User: The target is a NUDIX family hydrolase from Lachnospiraceae: MELLKKFDAQNYKDTTSVFEKYTIRGIIVRDGKIAMQCSKEGEYKIPGGGMEAGETYVEALAREVKEETGLFIIPEKAVELGEILEVRKDIFEDTKKFICHSLFYYCEETGEEAPIHLTKSEIAKGYCLKWATPQEIYDTNIAMEKDPWIIRDTAFIKMILDGKIAALHGIL
The starting minibinder is: SPSSSSSLLSIAALLRRFLELRREAIREAAEESGMSEEEVAAAAGSPGTILKKFMQYVEEYLAREAGRKSEFSDDDEFDPLSVQ

Folding the sequences together gives this model.
Amino acid sequence: MELLKKFDAQNYKDTTSVFEKYTIRGIIVRDGKIAMQCSKEGEYKIPGGGMEAGETYVEALAREVKEETGLFIIPEKAVELGEILEVRKDIFEDTKKFICHSLFYYCEETGEEAPIHLTKSEIAKGYCLKWATPQEIYDTNIAMEKDPWIIRDTAFIKMILDGKIAALHGIL
Amino acid sequence: SPSSSSSLLSIAALLRRFLELRREAIREAAEESGMSEEEVAAAAGSPGTILKKFMQYVEEYLAREAGRKSEFSDDDEFDPLSVQ
């Protein structure tokens, strides 16, 4: 998958091992708007999350999207958009380098819907599904972004606005 | 099965790392805001808030080591200065 951006903290020169994590994020489009998780504070997060044991990337994506938004994707039609890389010293073990791959996919939905199933943290943040244009998402997030995952997702939205995500041309 | 290549960190080791992360975050926030580190630390919360955040940090560590999703954080990153 194409590397779109790297956030490198450059704080891991004395590490001797690596912890690698993969997260999968889905871009779902209706009428020029993207399906987003919107917090009670108004910040937008792209639906997705980490892998569970035995899942393919698109299986994990389908599960996370369903849990977070109630939407069903068509996994065999998922299109790779690119990855964002985050590299830093691990927050638990100071001898480990932490690497997170955030993999972004364009997803077509089936049109079916299910009840959402959020974690306690997501419920506390008041996440709900909201459809917003890339411009609305960017303008809202840039005014208040402080969390690394919001900064990462906002950077991806900026690339959409700048026309840098070729697979989305004519879609958004 | 559990990984044979790793053992769990002690609570003491986790506390030392958590406090180091918290001090670094305070320093960075002070530099960005122009506030003193004392002002940032006071704004970040009480001792009860710090303990709560440490308990979340431990739960995040244990969830990662067990390969399960945590109920106390976003799936991407831990912020040592805020509590949800």
Where do they meet?

Advisor: Binder helices 1 and 3 surround the target's D90–D94 loop, with R17, L21, Y57, E60, Y61 and R64 gathered around its hydrophobic I91 and F92. The binder's acidic tail runs past target K120 and S121 toward R25, K45, R152 and W149. All structures and binding effects here are computed estimates, with no experimental test behind them.

User: Taking this as the baseline, what does Y57->L/E77->V do?

Advisor: It underperforms badly in silico. Leucine lacks the hydroxyl that binder Y57 offers the backbone of target I91, while valine removes a charge near target E86. No reliable pose emerges, and neither swap can be blamed alone.

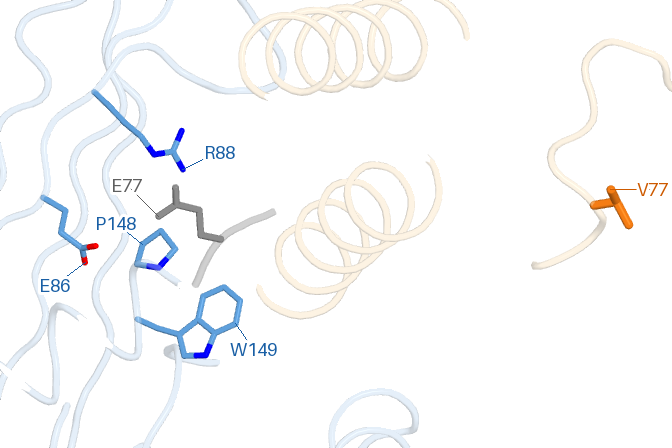
E77->V is overlaid on the baseline pose near target E86, R88 and W149, with the old side chain gray, the new orange and target residues blue. Dashes in these pictures mark polar contacts in a single prediction; the text follows the consensus of the predictions, so the two can differ.

User: How about L21->K/E60->K/D76->N?

Advisor: This is far inferior by the score. The lysines still meet target I91 and F92, but the binder shifts. Its N76 trades salt bridges with target R25 and R152 for contacts with R88, D90, I91 and F98. The added net positive charge may suit this site poorly.

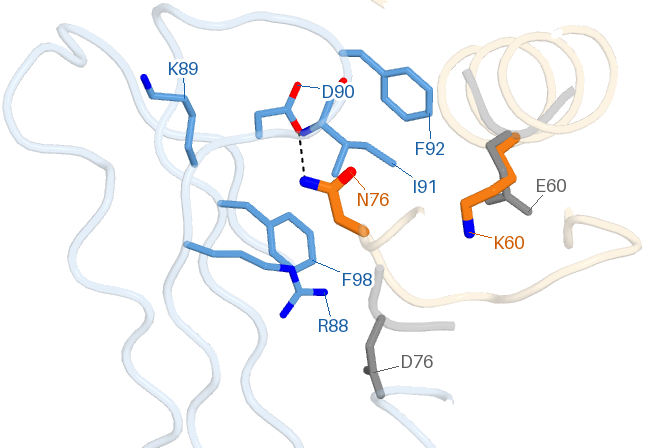
D76->N and E60->K appear with target R88, D90, I91 and F92.

User: And R64->Q/K69->S?

Advisor: The pair is predicted to be severely damaging. In the baseline, binder R64 pairs with target D90 and rests against F19 and F92, while binder K69 pairs with target E64 and E67. Neutral replacements cannot form those salt bridges, which may explain why the binder's placement becomes uncertain.

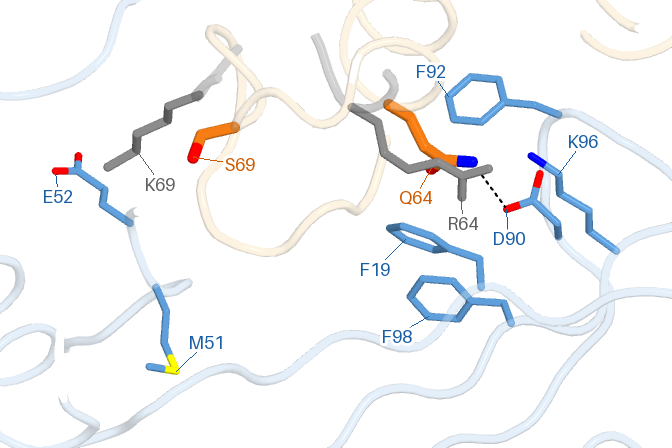
R64->Q/K69->S is shown with target F19, E52, D90 and F92.

User: What happens with L21->V/D74->K/E77->H?

Advisor: It is predicted to be tolerated, about level with the baseline, which stays. Binder V21 still touches target I91. Binder K74 reaches target E64, E68 and E122, and binder H77 replaces a like-charge approach to target E86 with a hydrogen bond. These contacts do not explain the lack of gain.

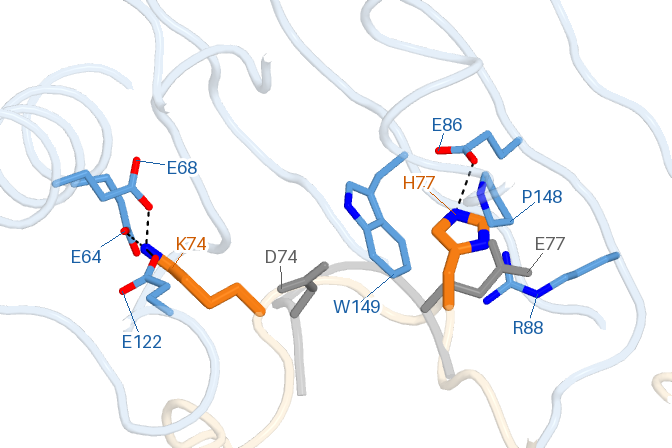
D74->K and E77->H appear with target E64, E68, E86 and E122.

User: What of R17->Y/D79->F?

Advisor: By the score it is much inferior, and it has no dependable pose. Binder R17 normally hydrogen-bonds to the backbone of target D90 and lies along I91, F92 and D94. Losing it may outweigh any relief from removing binder D79's charge near target D147.

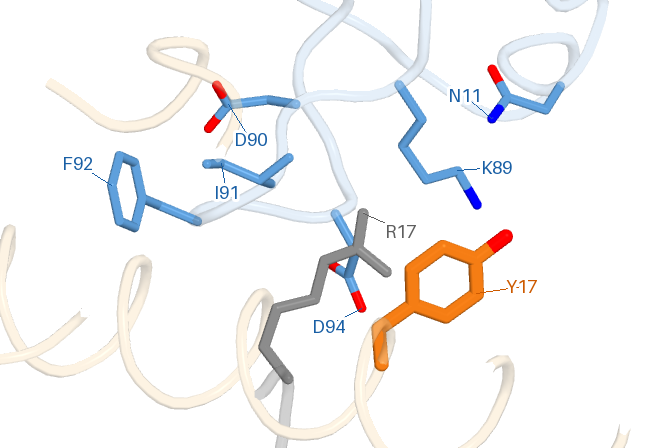
R17->Y is overlaid on the baseline pose beside target D90, F92 and D94.

User: How does L21->S/Y57->V/Y61->M fare?

Advisor: It underperforms heavily in silico. All three original side chains cover target I91 or F92. Smaller ones probably leave this hydrophobic pair poorly enclosed, though the modeled complex is too uncertain to confirm that.

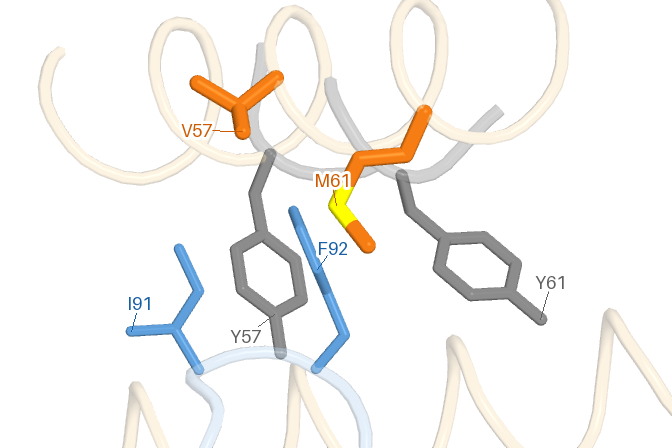
Y57->V and Y61->M are placed on the baseline pose by target I91 and F92.

User: And E60->N/Y61->F/E71->R?

Advisor: This trial is predicted to be very damaging. Binder E60 and Y61 originally flank target F92, and binder E71 pairs backbone to backbone with target S121. The variant repositions, and none of the replacements holds a lasting contact.

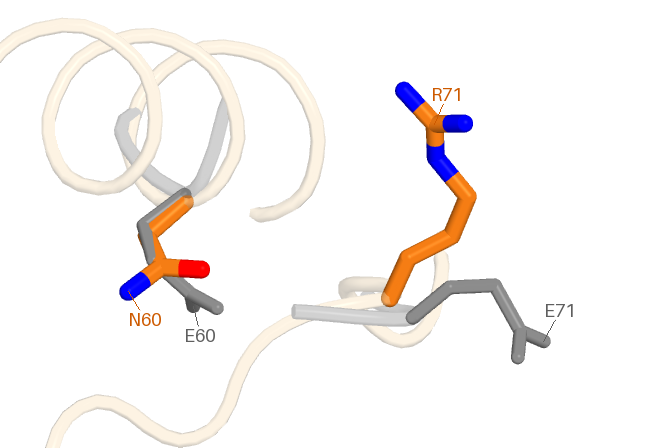
E71->R and E60->N are shown with no target residue close enough to draw.

User: What does R64->K/E65->H give?

Advisor: A design far inferior by the score, without a trustworthy pose. Lysine keeps the charge, and histidine removes an acid near target E93. Charge alone may therefore be insufficient: arginine's flat guanidinium could fit target F19, D90 and F92 better, although H65 may also do harm.

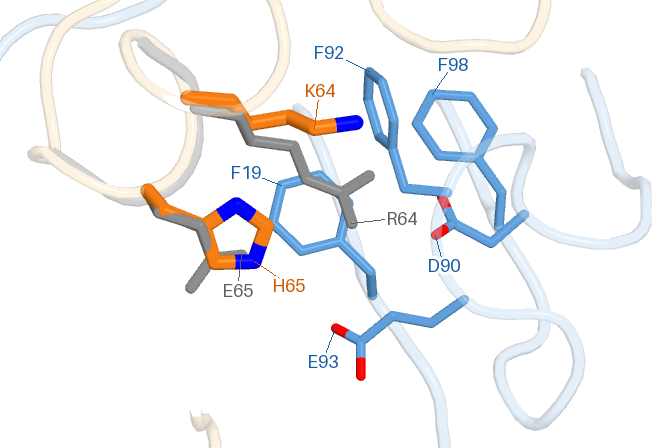
R64->K/E65->H is overlaid on the baseline pose near target F19, D90, F92 and E93.

User: How about E65->N/S73->D?

Advisor: It underperforms in silico. Binder N65 sheds the like charge near target E93 but finds no stable partner, and binder position 73 only grazes target S121 either way. Binder R17 even gains a hydrogen bond to the backbone of target I91, so the contacts leave the decline unexplained.

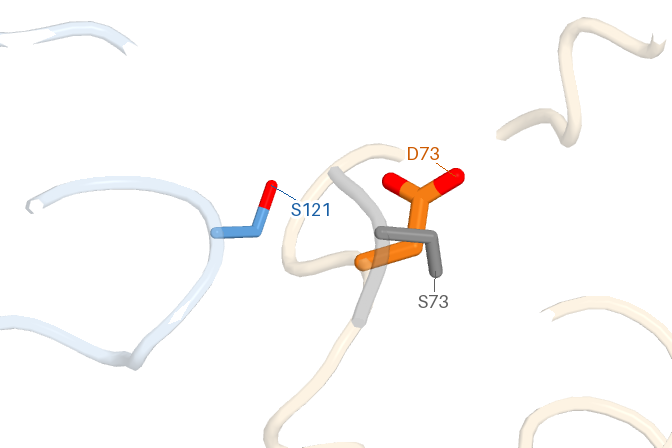
S73->D is shown beside target S121.

User: What happens with F72->Y/D76->G?

Advisor: It outperforms the baseline in silico, and both swaps carry forward. Where binder F72 hardly reaches the target, Y72 lies against target K120 and hydrogen-bonds to it. Binder G76 gives up the salt bridges to target R25 and R152, but its neighbors D75 and E77 now engage target R88, and binder Q84 meets target A124. Glycine's flexibility may let the tail settle, though either swap could drive the gain.

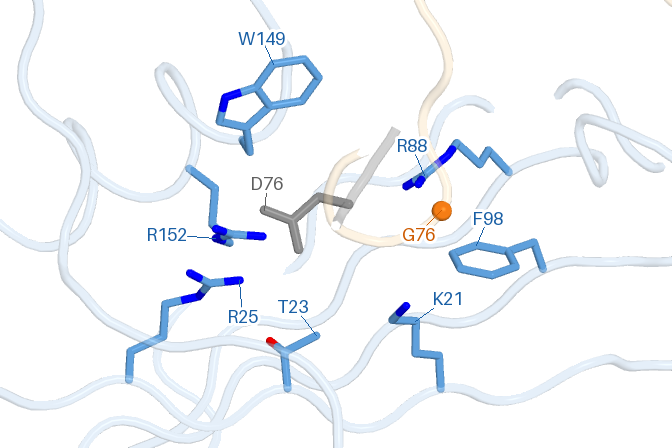
D76->G appears with target R25, R88 and R152.

User: From that baseline, what does D74->V/E77->D/F78->V do?

Advisor: It is predicted to be highly damaging. In the baseline, binder D74 and E77 form salt bridges with target K45 and R88 respectively, and both touch target W149. The binder now moves, all three swapped positions lack stable contacts, and binder E71 loses target T119 through S121.

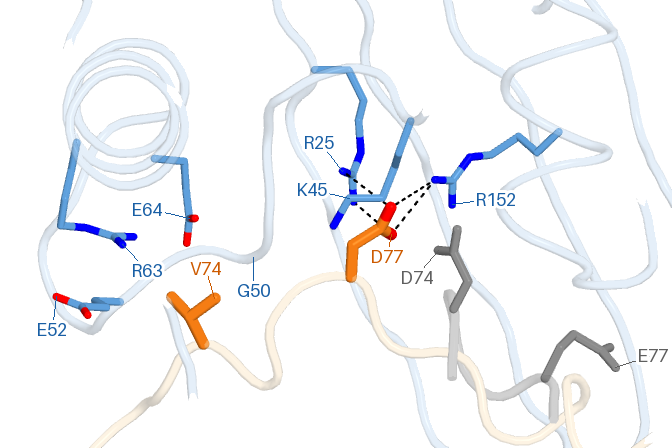
D74->V and E77->D appear with target R25, K45 and R152.

User: And S73->E/E77->H?

Advisor: That underperforms by a wide margin in silico, with no credible placement. Histidine forfeits the salt bridge to target R88, yet it is tolerated in an earlier combination. Both trials that put an acid at binder position 73, near target S121, fare poorly, so that charge is a suspect.

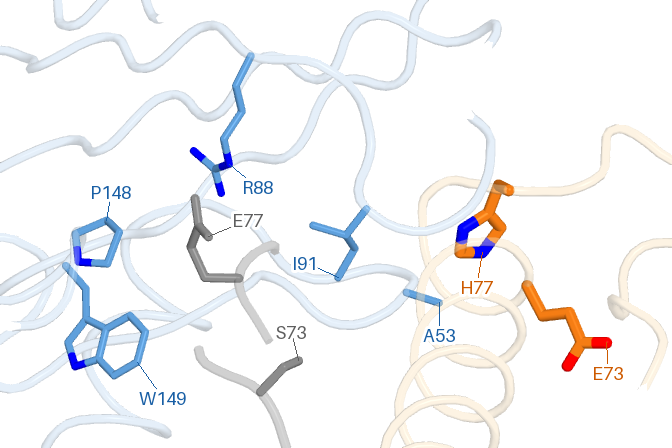
S73->E/E77->H is laid onto the baseline pose with target R88, P148 and W149.

User: What about R64->E/Q84->M?

Advisor: It is greatly inferior by the score, and its pose is unresolved. Reversing binder R64's charge would confront target D90 with another acid, plausibly a larger cost than altering binder Q84's contact with target A124.

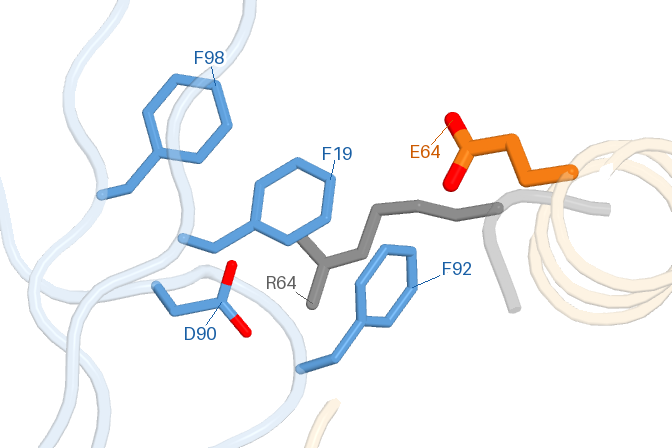
R64->E is overlaid on the baseline pose near target F19, D90 and F92.

User: How does L14->I/R17->I/Y61->V fare?

Advisor: The prediction is severe damage, with no convincing complex. Binder L14 only brushes target F92, whereas binder R17 and Y61 press against it. The beta-branched replacements lack the reach of those two and may also destabilize the helices.

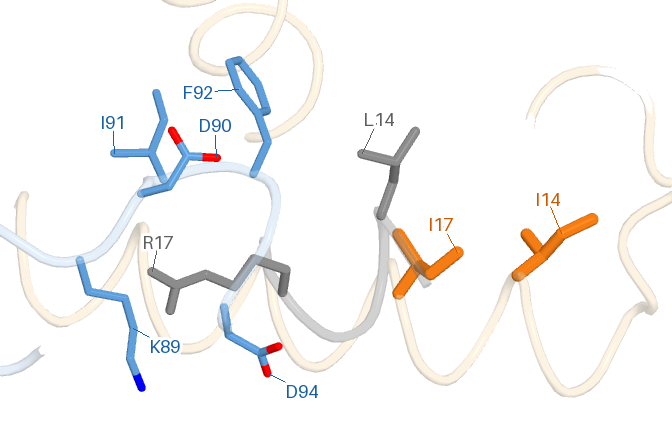
R17->I and L14->I are placed on the baseline pose by target D90, F92 and D94.

User: What does E77->H/P80->F/Q84->V give?

Advisor: It is predicted to be advantageous and becomes the baseline. Binder H77 exchanges the salt bridge for hydrogen bonds with target E86 and R88, still resting on P148 and W149. Histidine can both donate and accept, which may suit this mixed-charge patch. Binder V84 keeps the contact with target A124 and position 80 stays unengaged, while binder R16 loses target D94 and binder R17 loses target I91. Given its mixed results elsewhere, H77 cannot take sole credit.

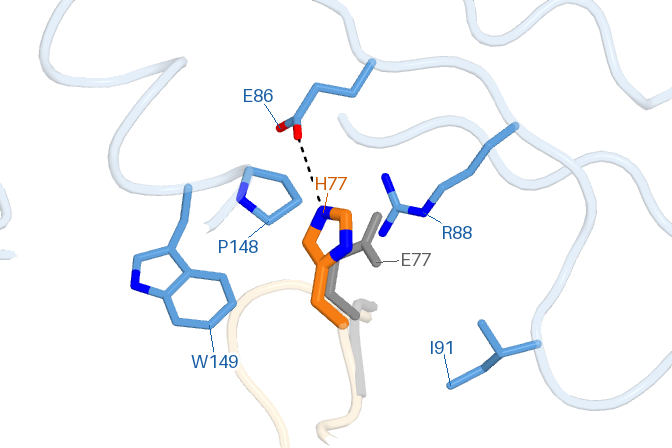
E77->H appears with target E86, R88, P148 and W149.

User: And A29->E/M55->A?

Advisor: The score is essentially unchanged, so the baseline stays. Neither position engages the target before or after, which probably explains the tolerance. Elsewhere, binder R17 gains contact with target K89, and binder D75 loses its hydrogen bond to target R88.

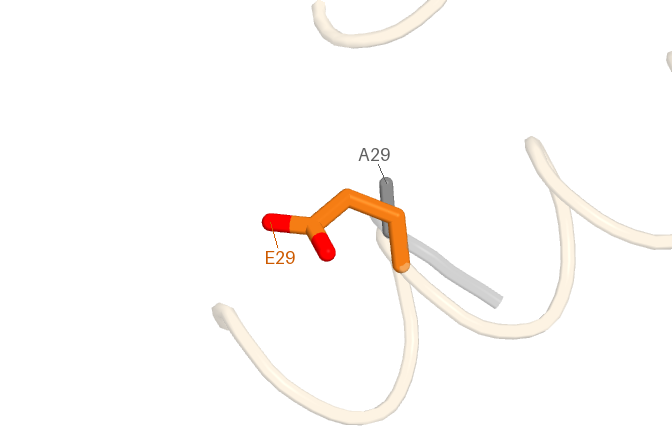
A29->E is shown with no target residue near enough to draw.

User: What happens with R17->F/R64->H?

Advisor: It underperforms sharply in silico and yields no reliable pose. Both binder arginines hold target D90, one by its backbone and one by its carboxylate. The rings are unlikely to reproduce that polar grip.

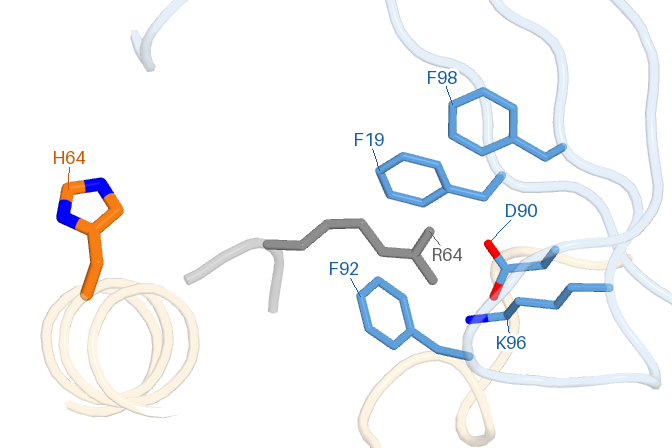
R64->H is overlaid on the baseline pose near target F19, D90 and F92.

User: Which design is best overall?

Advisor: The one carrying F72->Y/D76->G/E77->H/P80->F/Q84->V, superior to the start by the score: SPSSSSSLLSIAALLRRFLELRREAIREAAEESGMSEEEVAAAAGSPGTILKKFMQYVEEYLAREAGRKSEYSDDGHFDFLSVV

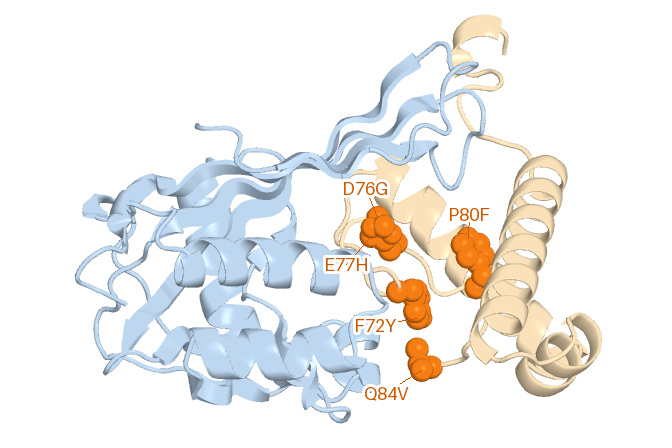
The final complex shows the target in pale blue, the binder in pale orange and the changed side chains as orange spheres.

User: What does this target want from a binder?

Advisor: The predictions favor enclosing target I91 and F92 with binder aromatics Y57 and Y61, while binder arginines 17 and 64 secure target D90. In the binder's tail, they favor a positive K69 facing target E64 and E67, with E71 and Y72 hydrogen-bonding along target K120 and S121. Binder acids D74 and D75 meet target K125, R25 and R152 in the best design, followed by a flexible G76 and a hydrogen-bonding H77 beside target R88.

The predictions disfavor replacing those arginines, shrinking those aromatics or placing an acid at binder position 73. Every trial combines swaps, so each single-position preference remains an inference.